The target is a DUF2007 domain-containing protein from Alphaproteobacteria.

Target sequence: MKELIRTNDAVLLSFAESLMKDAGIPCLIADRDMSILEGSLGLLPRRFLVADDDADRARRILIDAGLEKELRQ

Starting nanobody, numbered sequentially along the chain: DVQLVESGGGLVQPGGSLRLSCAASGFTSSDVGLGWFRQAPGKEREFIGTIHLKYGPIWYAVSEKGRFTISRDNSKNTLYLQMNSLRPEDTAVYYCARFVREGRYTYRWYWGQGTLVTVSS

A model of the two together, with the target as the first chain:
């Protein structure tokens, strides 16, 4: 799995997930359910993950959408 | 035929507010998102924010968070940009844009003509 985004911006994660759904790319948001269950702010940033084989395509989509500044290396 | 019609630009004083509108028509299943960009004189086009047309999340570029609000009319696919506490630095041509899927993994922004916002000090 490759981490493409690390953020506390829940809306960014939801938007990125929507773009992956459009492209048919499976993705994972780590700690989403933990944050909901605890009801806390979640001090650790959430992680947006895709399979290694999908990483280049997913990154290109996110860059094309204007999210380049949000991407991890 | 997809058309983007921006309106609401004009001259406004510093500290003032302005609401831009983008009427979008002719969407197909290839249309993924609708958003706002701006380009100030001598600068690169800057992303403001976008909405995913199918799923609905609205995302903002970090630098303008809190002063600008994007909203939409669900029934009409009209996108709005509410700009508050305007500064001379906000002077730019503001573009409505559509994010379009052109291939399985190929996407592109298409821009309207833009509307000029001038914040006069």
């Amino acid at each position: 799995m490759k981490e493409l985004i690390r953020t506390n911006d829940a809306v960014l994660l939801s938007f990125a997930e929507s773009l992956m759904k459009d492209a048919g790319i499976p993705c994972l948001i780590a700690d989403r359910d933990m944050s909901i269950l605890e009801g806390s702010l979640g001090l650790l940033p959430r992680r947006f993950l895709v399979a290694d084989d999908d990483a280049d395509r997913a990154r290109r989509i996110l860059i094309d959408a204007g999210l380049e500044k949000e991407l991890r290396q | 035929d997809v058309q983007l019609v921006e309106s609401g630009g004009g001259l406004v004083q510093p500290g003032g507010s302005l609401r831009l509108s983008c009427a979008a028509s002719g969407f197909t299943s290839s249309d993924v998102g609708l958003g706002w960009f701006r380009q100030a004189p001598g600068k690169e086009r800057e992303f403001i924010g976008t909405i995913h047309l199918k799923y609905g999340p609205i995302w903002y570029a970090v630098s303008e968070k809190g002063r600008f609000t994007i909203s939409r009319d669900n029934s009409k696919n009209t996108l709005y940009l509410q700009m508050n506490s305007l500064r001379p630095e906000d002077t730019a041509v503001y573009y409505c844009a559509r994010f379009v899927r052109e291939g399985r993994y190929t996407y592109r922004w298409y821009w309207g003509q833009g509307t000029l916002v001038t914040v006069s000090s």

Every structure here, like every gain, loss or unchanged result, is a computed prediction rather than a measurement.

Trial 1 changes the binder's H to M at position 52 and Y to L at position 107. The variant underperforms the starting design in silico. H52, in CDR2, lies against target F15 and S18 and hydrogen bonds to D22, while Y107, in CDR3, rests on target I61. The variant cannot be placed reliably, so the cause is unclear, and the start remains the running best.

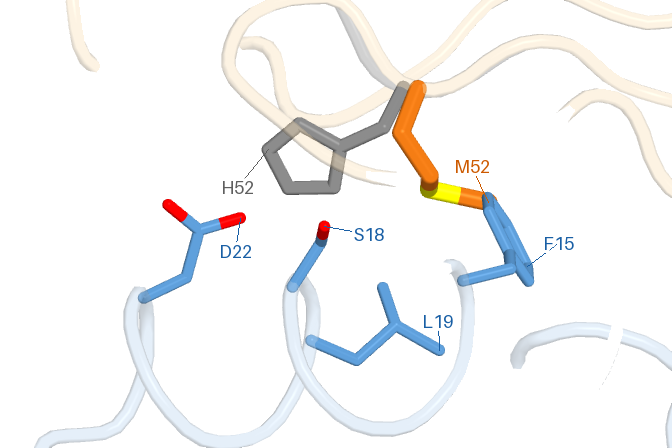
H (gray) to M (orange) at position 52, overlaid on the earlier pose, with target F15, S18, L19 and D22 in blue. Here and below, any dashes link polar atoms that lie close in one sampled model; some don't hold up in repeat predictions, and the text doesn't count them.

Trial 2 combines H to M at position 52, Y to I at position 55, T to S at position 106 and Y to F at position 107. It is expected to be a much weaker binder. Besides positions 52 and 107, this alters Y55, which lies on target S18 and K21, and T106, which has no stable contact. With no trustworthy pose, no single replacement can be blamed.

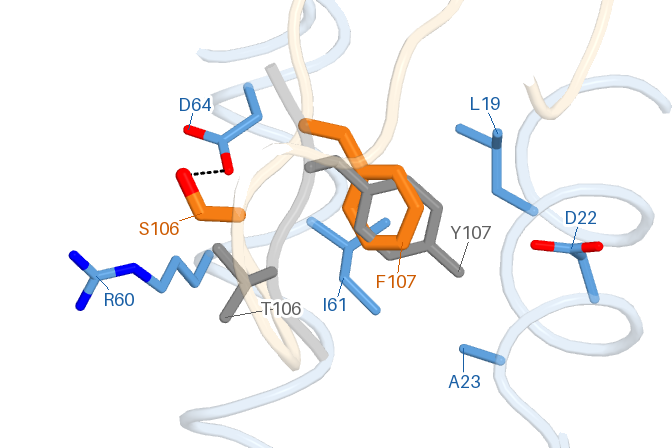
Y to F at position 107 and T to S at position 106, near target L19, I61 and D64.

Trial 3 makes V to Y at position 32 and P to E at position 57, and underperforms badly in silico. V32, in CDR1, touches target D22, and P57, in CDR2, sits on target S14 and F15. The new contacts are uncertain, but a charge beside the F15 ring or a bulky ring beside D22 could be unfavorable.

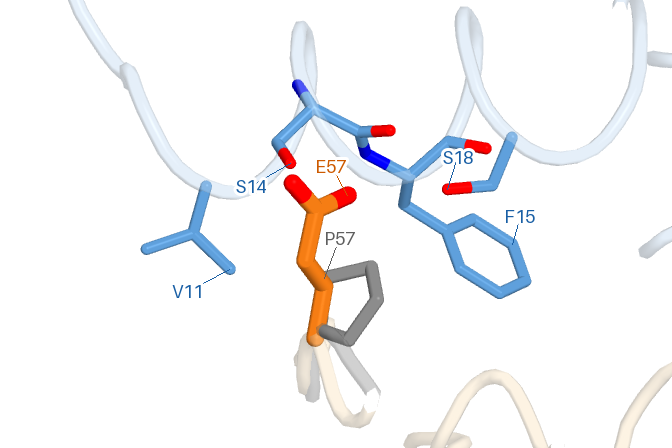
P to E at position 57, overlaid on the earlier pose, with target V11, S14, F15 and S18.

Trial 4 brings Y to I at position 55, P to L at position 57, F to L at position 99 and Y to L at position 107. The result is expected to be a stronger binder. I55 only grazes target S14 and S18, and L57 rests on S14. In CDR3, L99 keeps target A65 but gives up L19 and D64, while L107 holds on to I61.

Elsewhere, binder R101 trades a hydrogen bond to the target D22 backbone for a salt bridge with that residue. Binder R104 gains a hydrogen bond to the target A23 backbone, Y105 reaches target I61, and W59 loses target F15. Smaller side chains may let CDR3 settle more favorably, though no replacement is isolated. All four enter the running best.

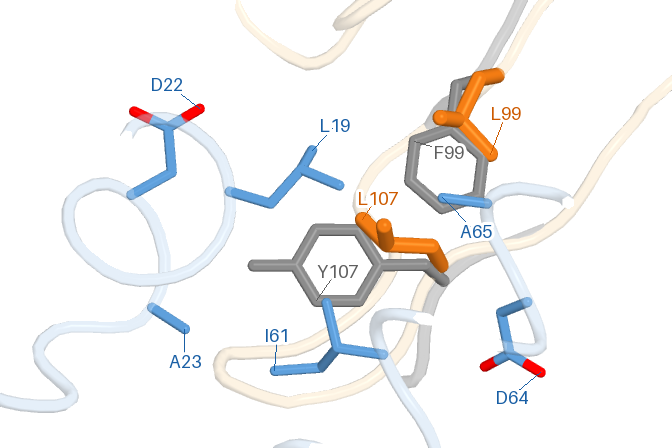
Y to L at position 107 and F to L at position 99, with target L19, I61, D64 and A65.

Trial 5 pairs R to P at position 104 with W to I at position 109. In silico, it underperforms the running best by a wide margin. R104 hydrogen bonds to the target A23 backbone, and W109 bonds to the target D64 backbone while covering A65. No dependable pose emerges, but neither new side chain can donate a hydrogen bond, and proline may also distort the loop.

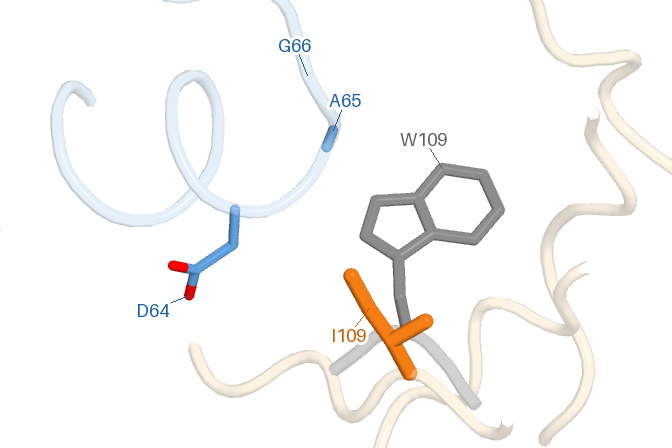
W to I at position 109, overlaid on the earlier pose, with target D64, A65 and G66.

Trial 6 makes R to K at position 101 and Y to W at position 105. A far weaker binder is expected. R101 pairs with target D22, and Y105 nestles among target A23, I25, R57 and I61. Charge and aromatic character are both preserved, so shape may matter at one or both sites, although the variant's placement is too uncertain to confirm this.

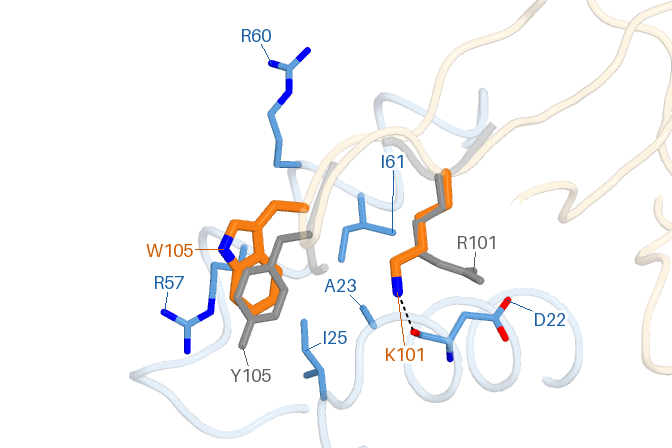
Y to W at position 105 and R to K at position 101, with target D22, A23, I25, R57 and I61.

Trial 7 changes D to V at position 31 and T to S at position 106, and outperforms the running best in silico. Position 31, in CDR1, has no lasting target contact before or after. S106 now brushes target D64, and neighboring L107 gains contact with the same residue. The benefit may be indirect, through loop shape or the removal of a negative charge. Both replacements are carried forward.

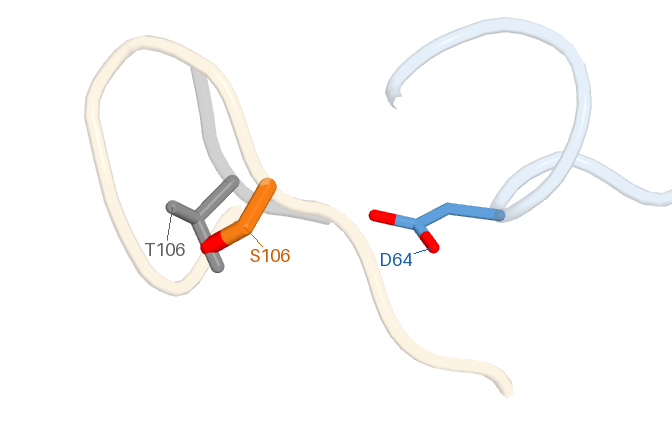
T to S at position 106, beside target D64.

Trial 8 takes H to M at position 52 with G to S at position 103. This design is expected to be a stronger binder and becomes the running best. M52 keeps target F15 but drops the S18 contact and the D22 hydrogen bond. Position 103 has no steady contact either way, though binder R104 now leans on target A23 and L107 on target A65. Methionine may suit the F15 ring, or serine may steady CDR3. Either way, the histidine's hydrogen bond appears dispensable here.

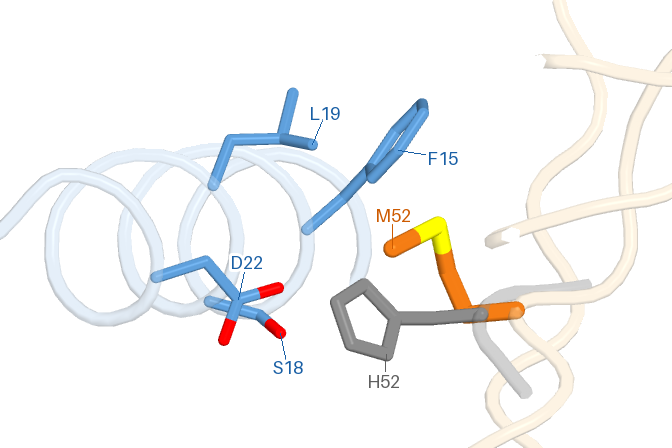
H to M at position 52, with target F15, S18, L19 and D22.

Trial 9 introduces L to E at position 57, W to V at position 59, R to M at position 104 and S to D at position 106. It underperforms heavily in silico. In the running best, L57 covers target V11, S14 and F15, while W59 spans target V11, L12, F15, L67 and E70 and hydrogen bonds to D9. Binder R104 touches target A23, and S106 skims target R60 and D64. The variant has no reliable pose; valine probably cannot fill the tryptophan's space, and glutamate again faces a largely nonpolar patch.

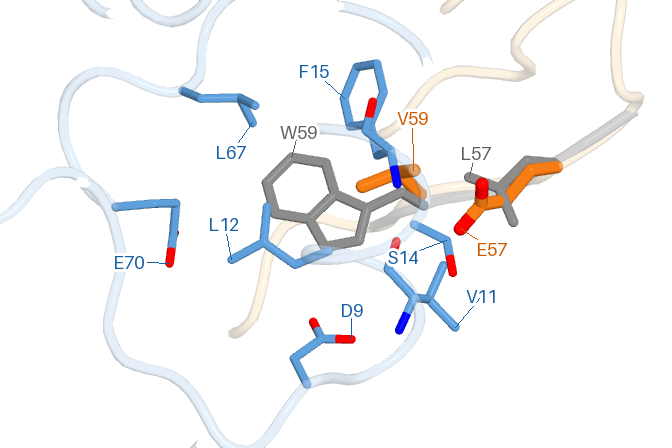
W to V at position 59 and L to E at position 57, overlaid on the earlier pose, with target D9, V11, F15 and L67.

Trial 10 makes T to I at position 50, Y to R at position 105, S to K at position 106 and W to Y at position 109. The expectation is a much weaker binder. T50 touches target F15, Y105 fills its site by target I25 and R57, and W109 by now hydrogen bonds to the target A65 backbone. The new contacts are unresolved, but positive charges near target R57 and R60 could be repelled.

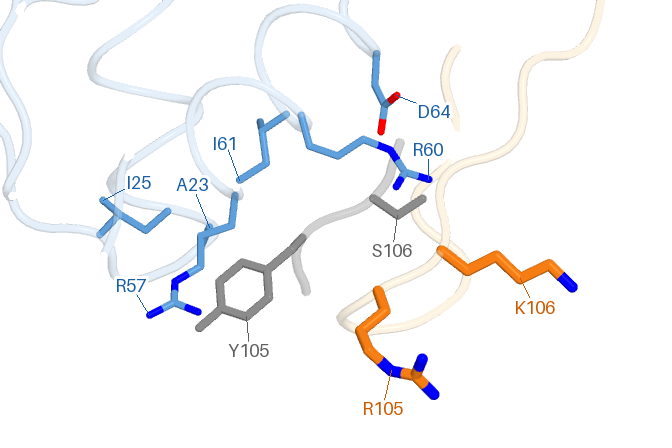
Y to R at position 105 and S to K at position 106, overlaid on the earlier pose, with target I25, R57, R60 and D64.

Trial 11, with Y to V at position 105 and L to N at position 107, greatly underperforms in silico. Both original residues lie on target I61, and L107 also meets target D64 and A65, bonding to D64 through its own backbone. A smaller residue and a polar one plausibly cover this surface poorly, though no credible pose shows it.

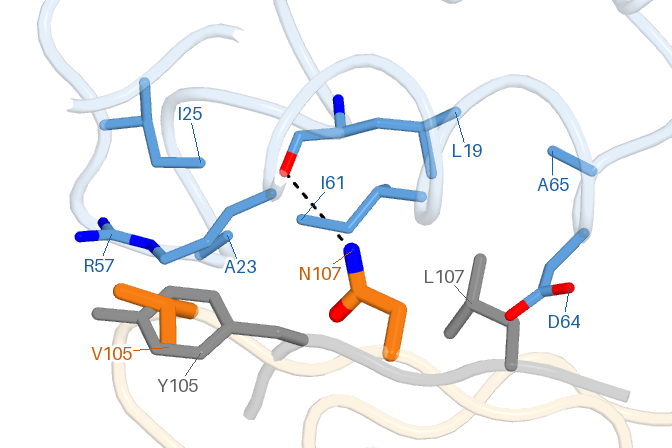
Y to V at position 105 and L to N at position 107, with target I25, R57, I61 and D64.

Trial 12 makes V to L at position 32 and L to I at position 57. It performs about level with the running best in silico and is not kept. L32 reaches target D22, which V32 no longer touches steadily. I57 retains target S14 and F15 but loses V11, while binder R104 loses target A23 and L107 loses A65. These aliphatic exchanges appear tolerated, or their effects cancel.

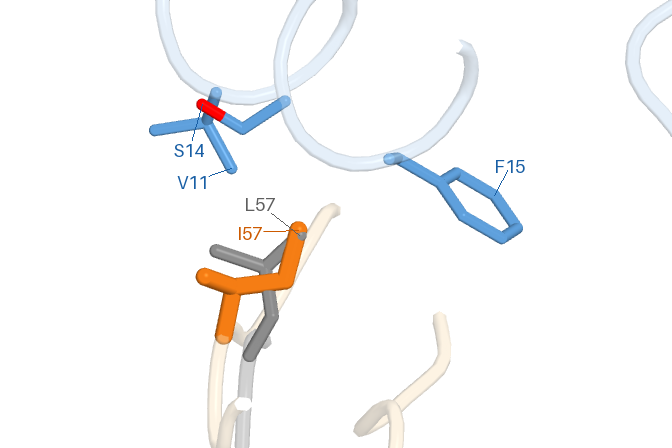
L to I at position 57, with target V11, S14 and F15.

Trial 13 combines M to N at position 52, L to I at position 57, R to K at position 104 and L to Y at position 107. It is expected to be a far weaker binder. N52 keeps target F15 and adds a hydrogen bond to S18, and I57 and K104 preserve their predecessors' contacts. Y107 lies on target L19 and I61, giving up D64, A65 and the backbone hydrogen bond. Binder R101 reverts from its salt bridge to a bond with the target D22 backbone. The CDR3 shift or the polar residue beside F15 may contribute, but the contacts do not clearly explain so large a drop.

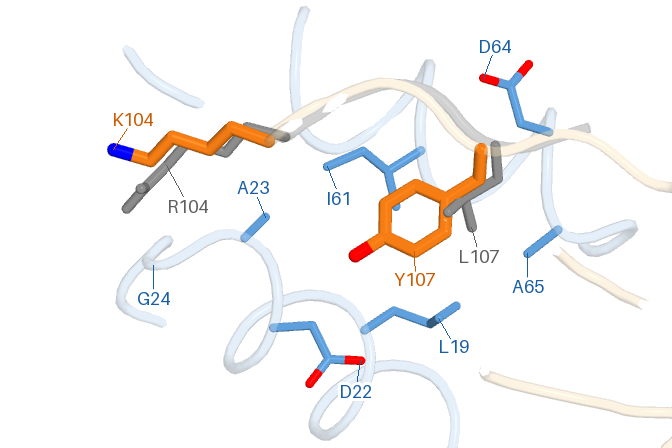
L to Y at position 107 and R to K at position 104, with target L19, A23, I61 and D64.

Trial 14 changes W to M at position 59 and R to Y at position 101. In silico it underperforms severely, with no well-defined pose. Methionine cannot reproduce the indole's hydrogen bond to target D9 and offers less surface to V11, L12, F15 and L67. Tyrosine has no charge to pair with target D22. Either loss could be responsible.

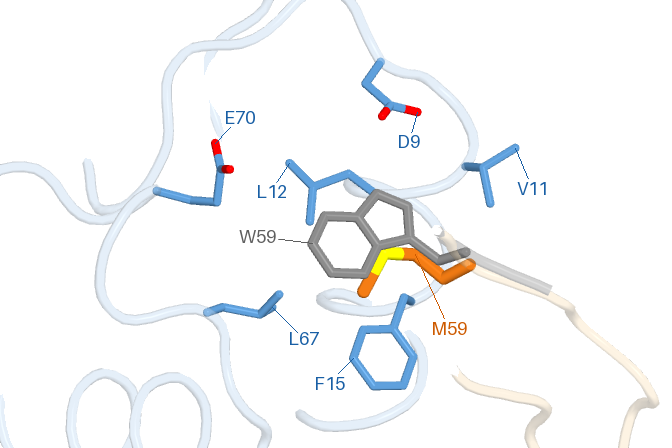
W to M at position 59, with target D9, V11, L12, F15, L67 and E70.

Trial 15 brings M to Y at position 52, R to L at position 104, L to H at position 107 and W to F at position 109. A much weaker binder is expected. The old residues touch target F15, A23, I61, D64 and A65 between them, and the new ones cannot be located with confidence. Phenylalanine lacks tryptophan's hydrogen bond donor and histidine is more polar than leucine, both possible costs.

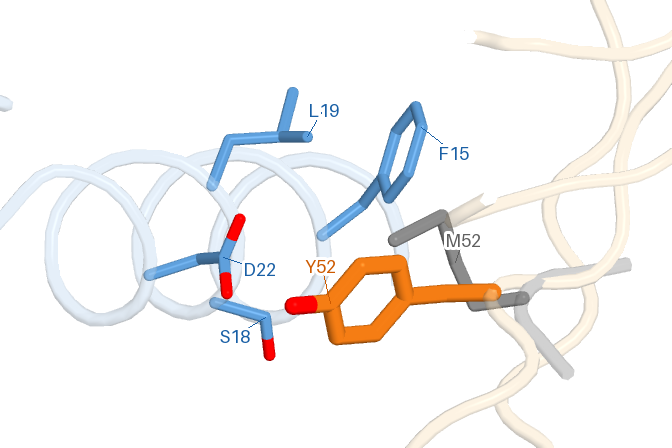
M to Y at position 52, with target F15, S18, L19 and D22.

Trial 16 makes L to I at position 99 and R to I at position 101, and underperforms sharply in silico. L99 rests on target A65, and R101 pairs with target D22. The variant's pose is unsettled. Every replacement of R101 so far accompanies a large drop, which suggests that arginine matters, although it never changes alone.

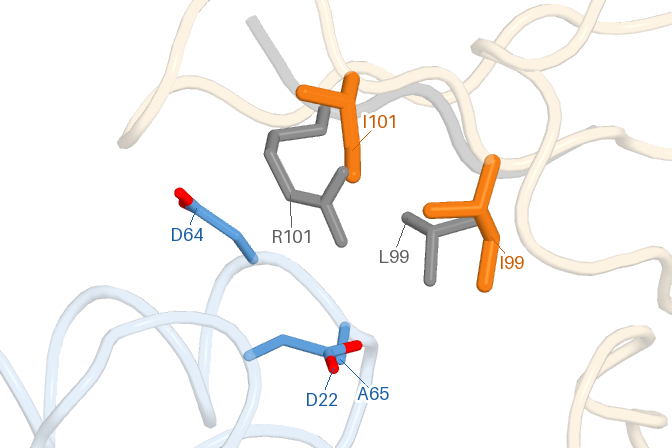
R to I at position 101 and L to I at position 99, overlaid on the earlier pose, with target D22, D64 and A65.

Trial 17 pairs V to L at position 32 with L to F at position 107. It is expected to bind about as well as the running best, which stays in place. L32 again touches target D22. F107 keeps target I61 and exchanges D64 and A65 for L19, D22 and A23. Binder R101 loses its salt bridge, so either the new packing compensates or that bridge is not essential.

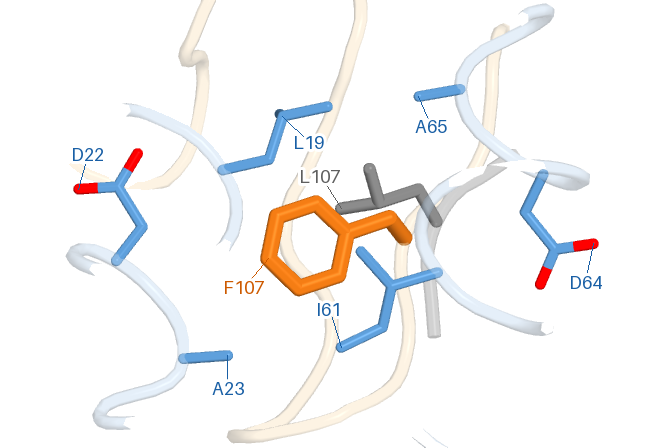
L to F at position 107, with target L19, D22, A23, I61, D64 and A65.

The overall best is the design from trial 8, which carries the replacements of trials 4, 7 and 8 and far outperforms the start in silico.

Final sequence: DVQLVESGGGLVQPGGSLRLSCAASGFTSSVVGLGWFRQAPGKEREFIGTIMLKIGLIWYAVSEKGRFTISRDNSKNTLYLQMNSLRPEDTAVYYCARLVRESRYSLRWYWGQGTLVTVSS

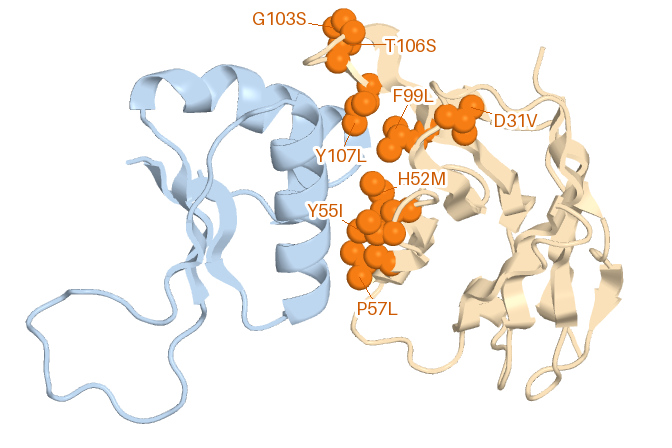
The final complex, with the target in pale blue, the binder in pale orange and the side chains that differ from the start as orange spheres.

The predictions favor a binder that covers two largely nonpolar helical patches, in an interface modelled with confidence. Around target V11, L12 and F15, they favor tryptophan at binder position 59, which also bonds to target D9, supported by T50, methionine at 52 and an aliphatic residue at 57. Around target I61 and A65, they favor tyrosine at binder position 105, leucine at 99, leucine or possibly phenylalanine at 107, and tryptophan at 109, with framework F47 on target G66. Arginines at binder positions 101 and 104 meet target D22 and A23.

The predictions disfavor designs that shrink W59 or W109, replace R101, R104 or Y105, put glutamate at 57 or a charge at 106, or exchange L107 for a polar residue. Because the replacements always come in groups, each of these preferences is an inference.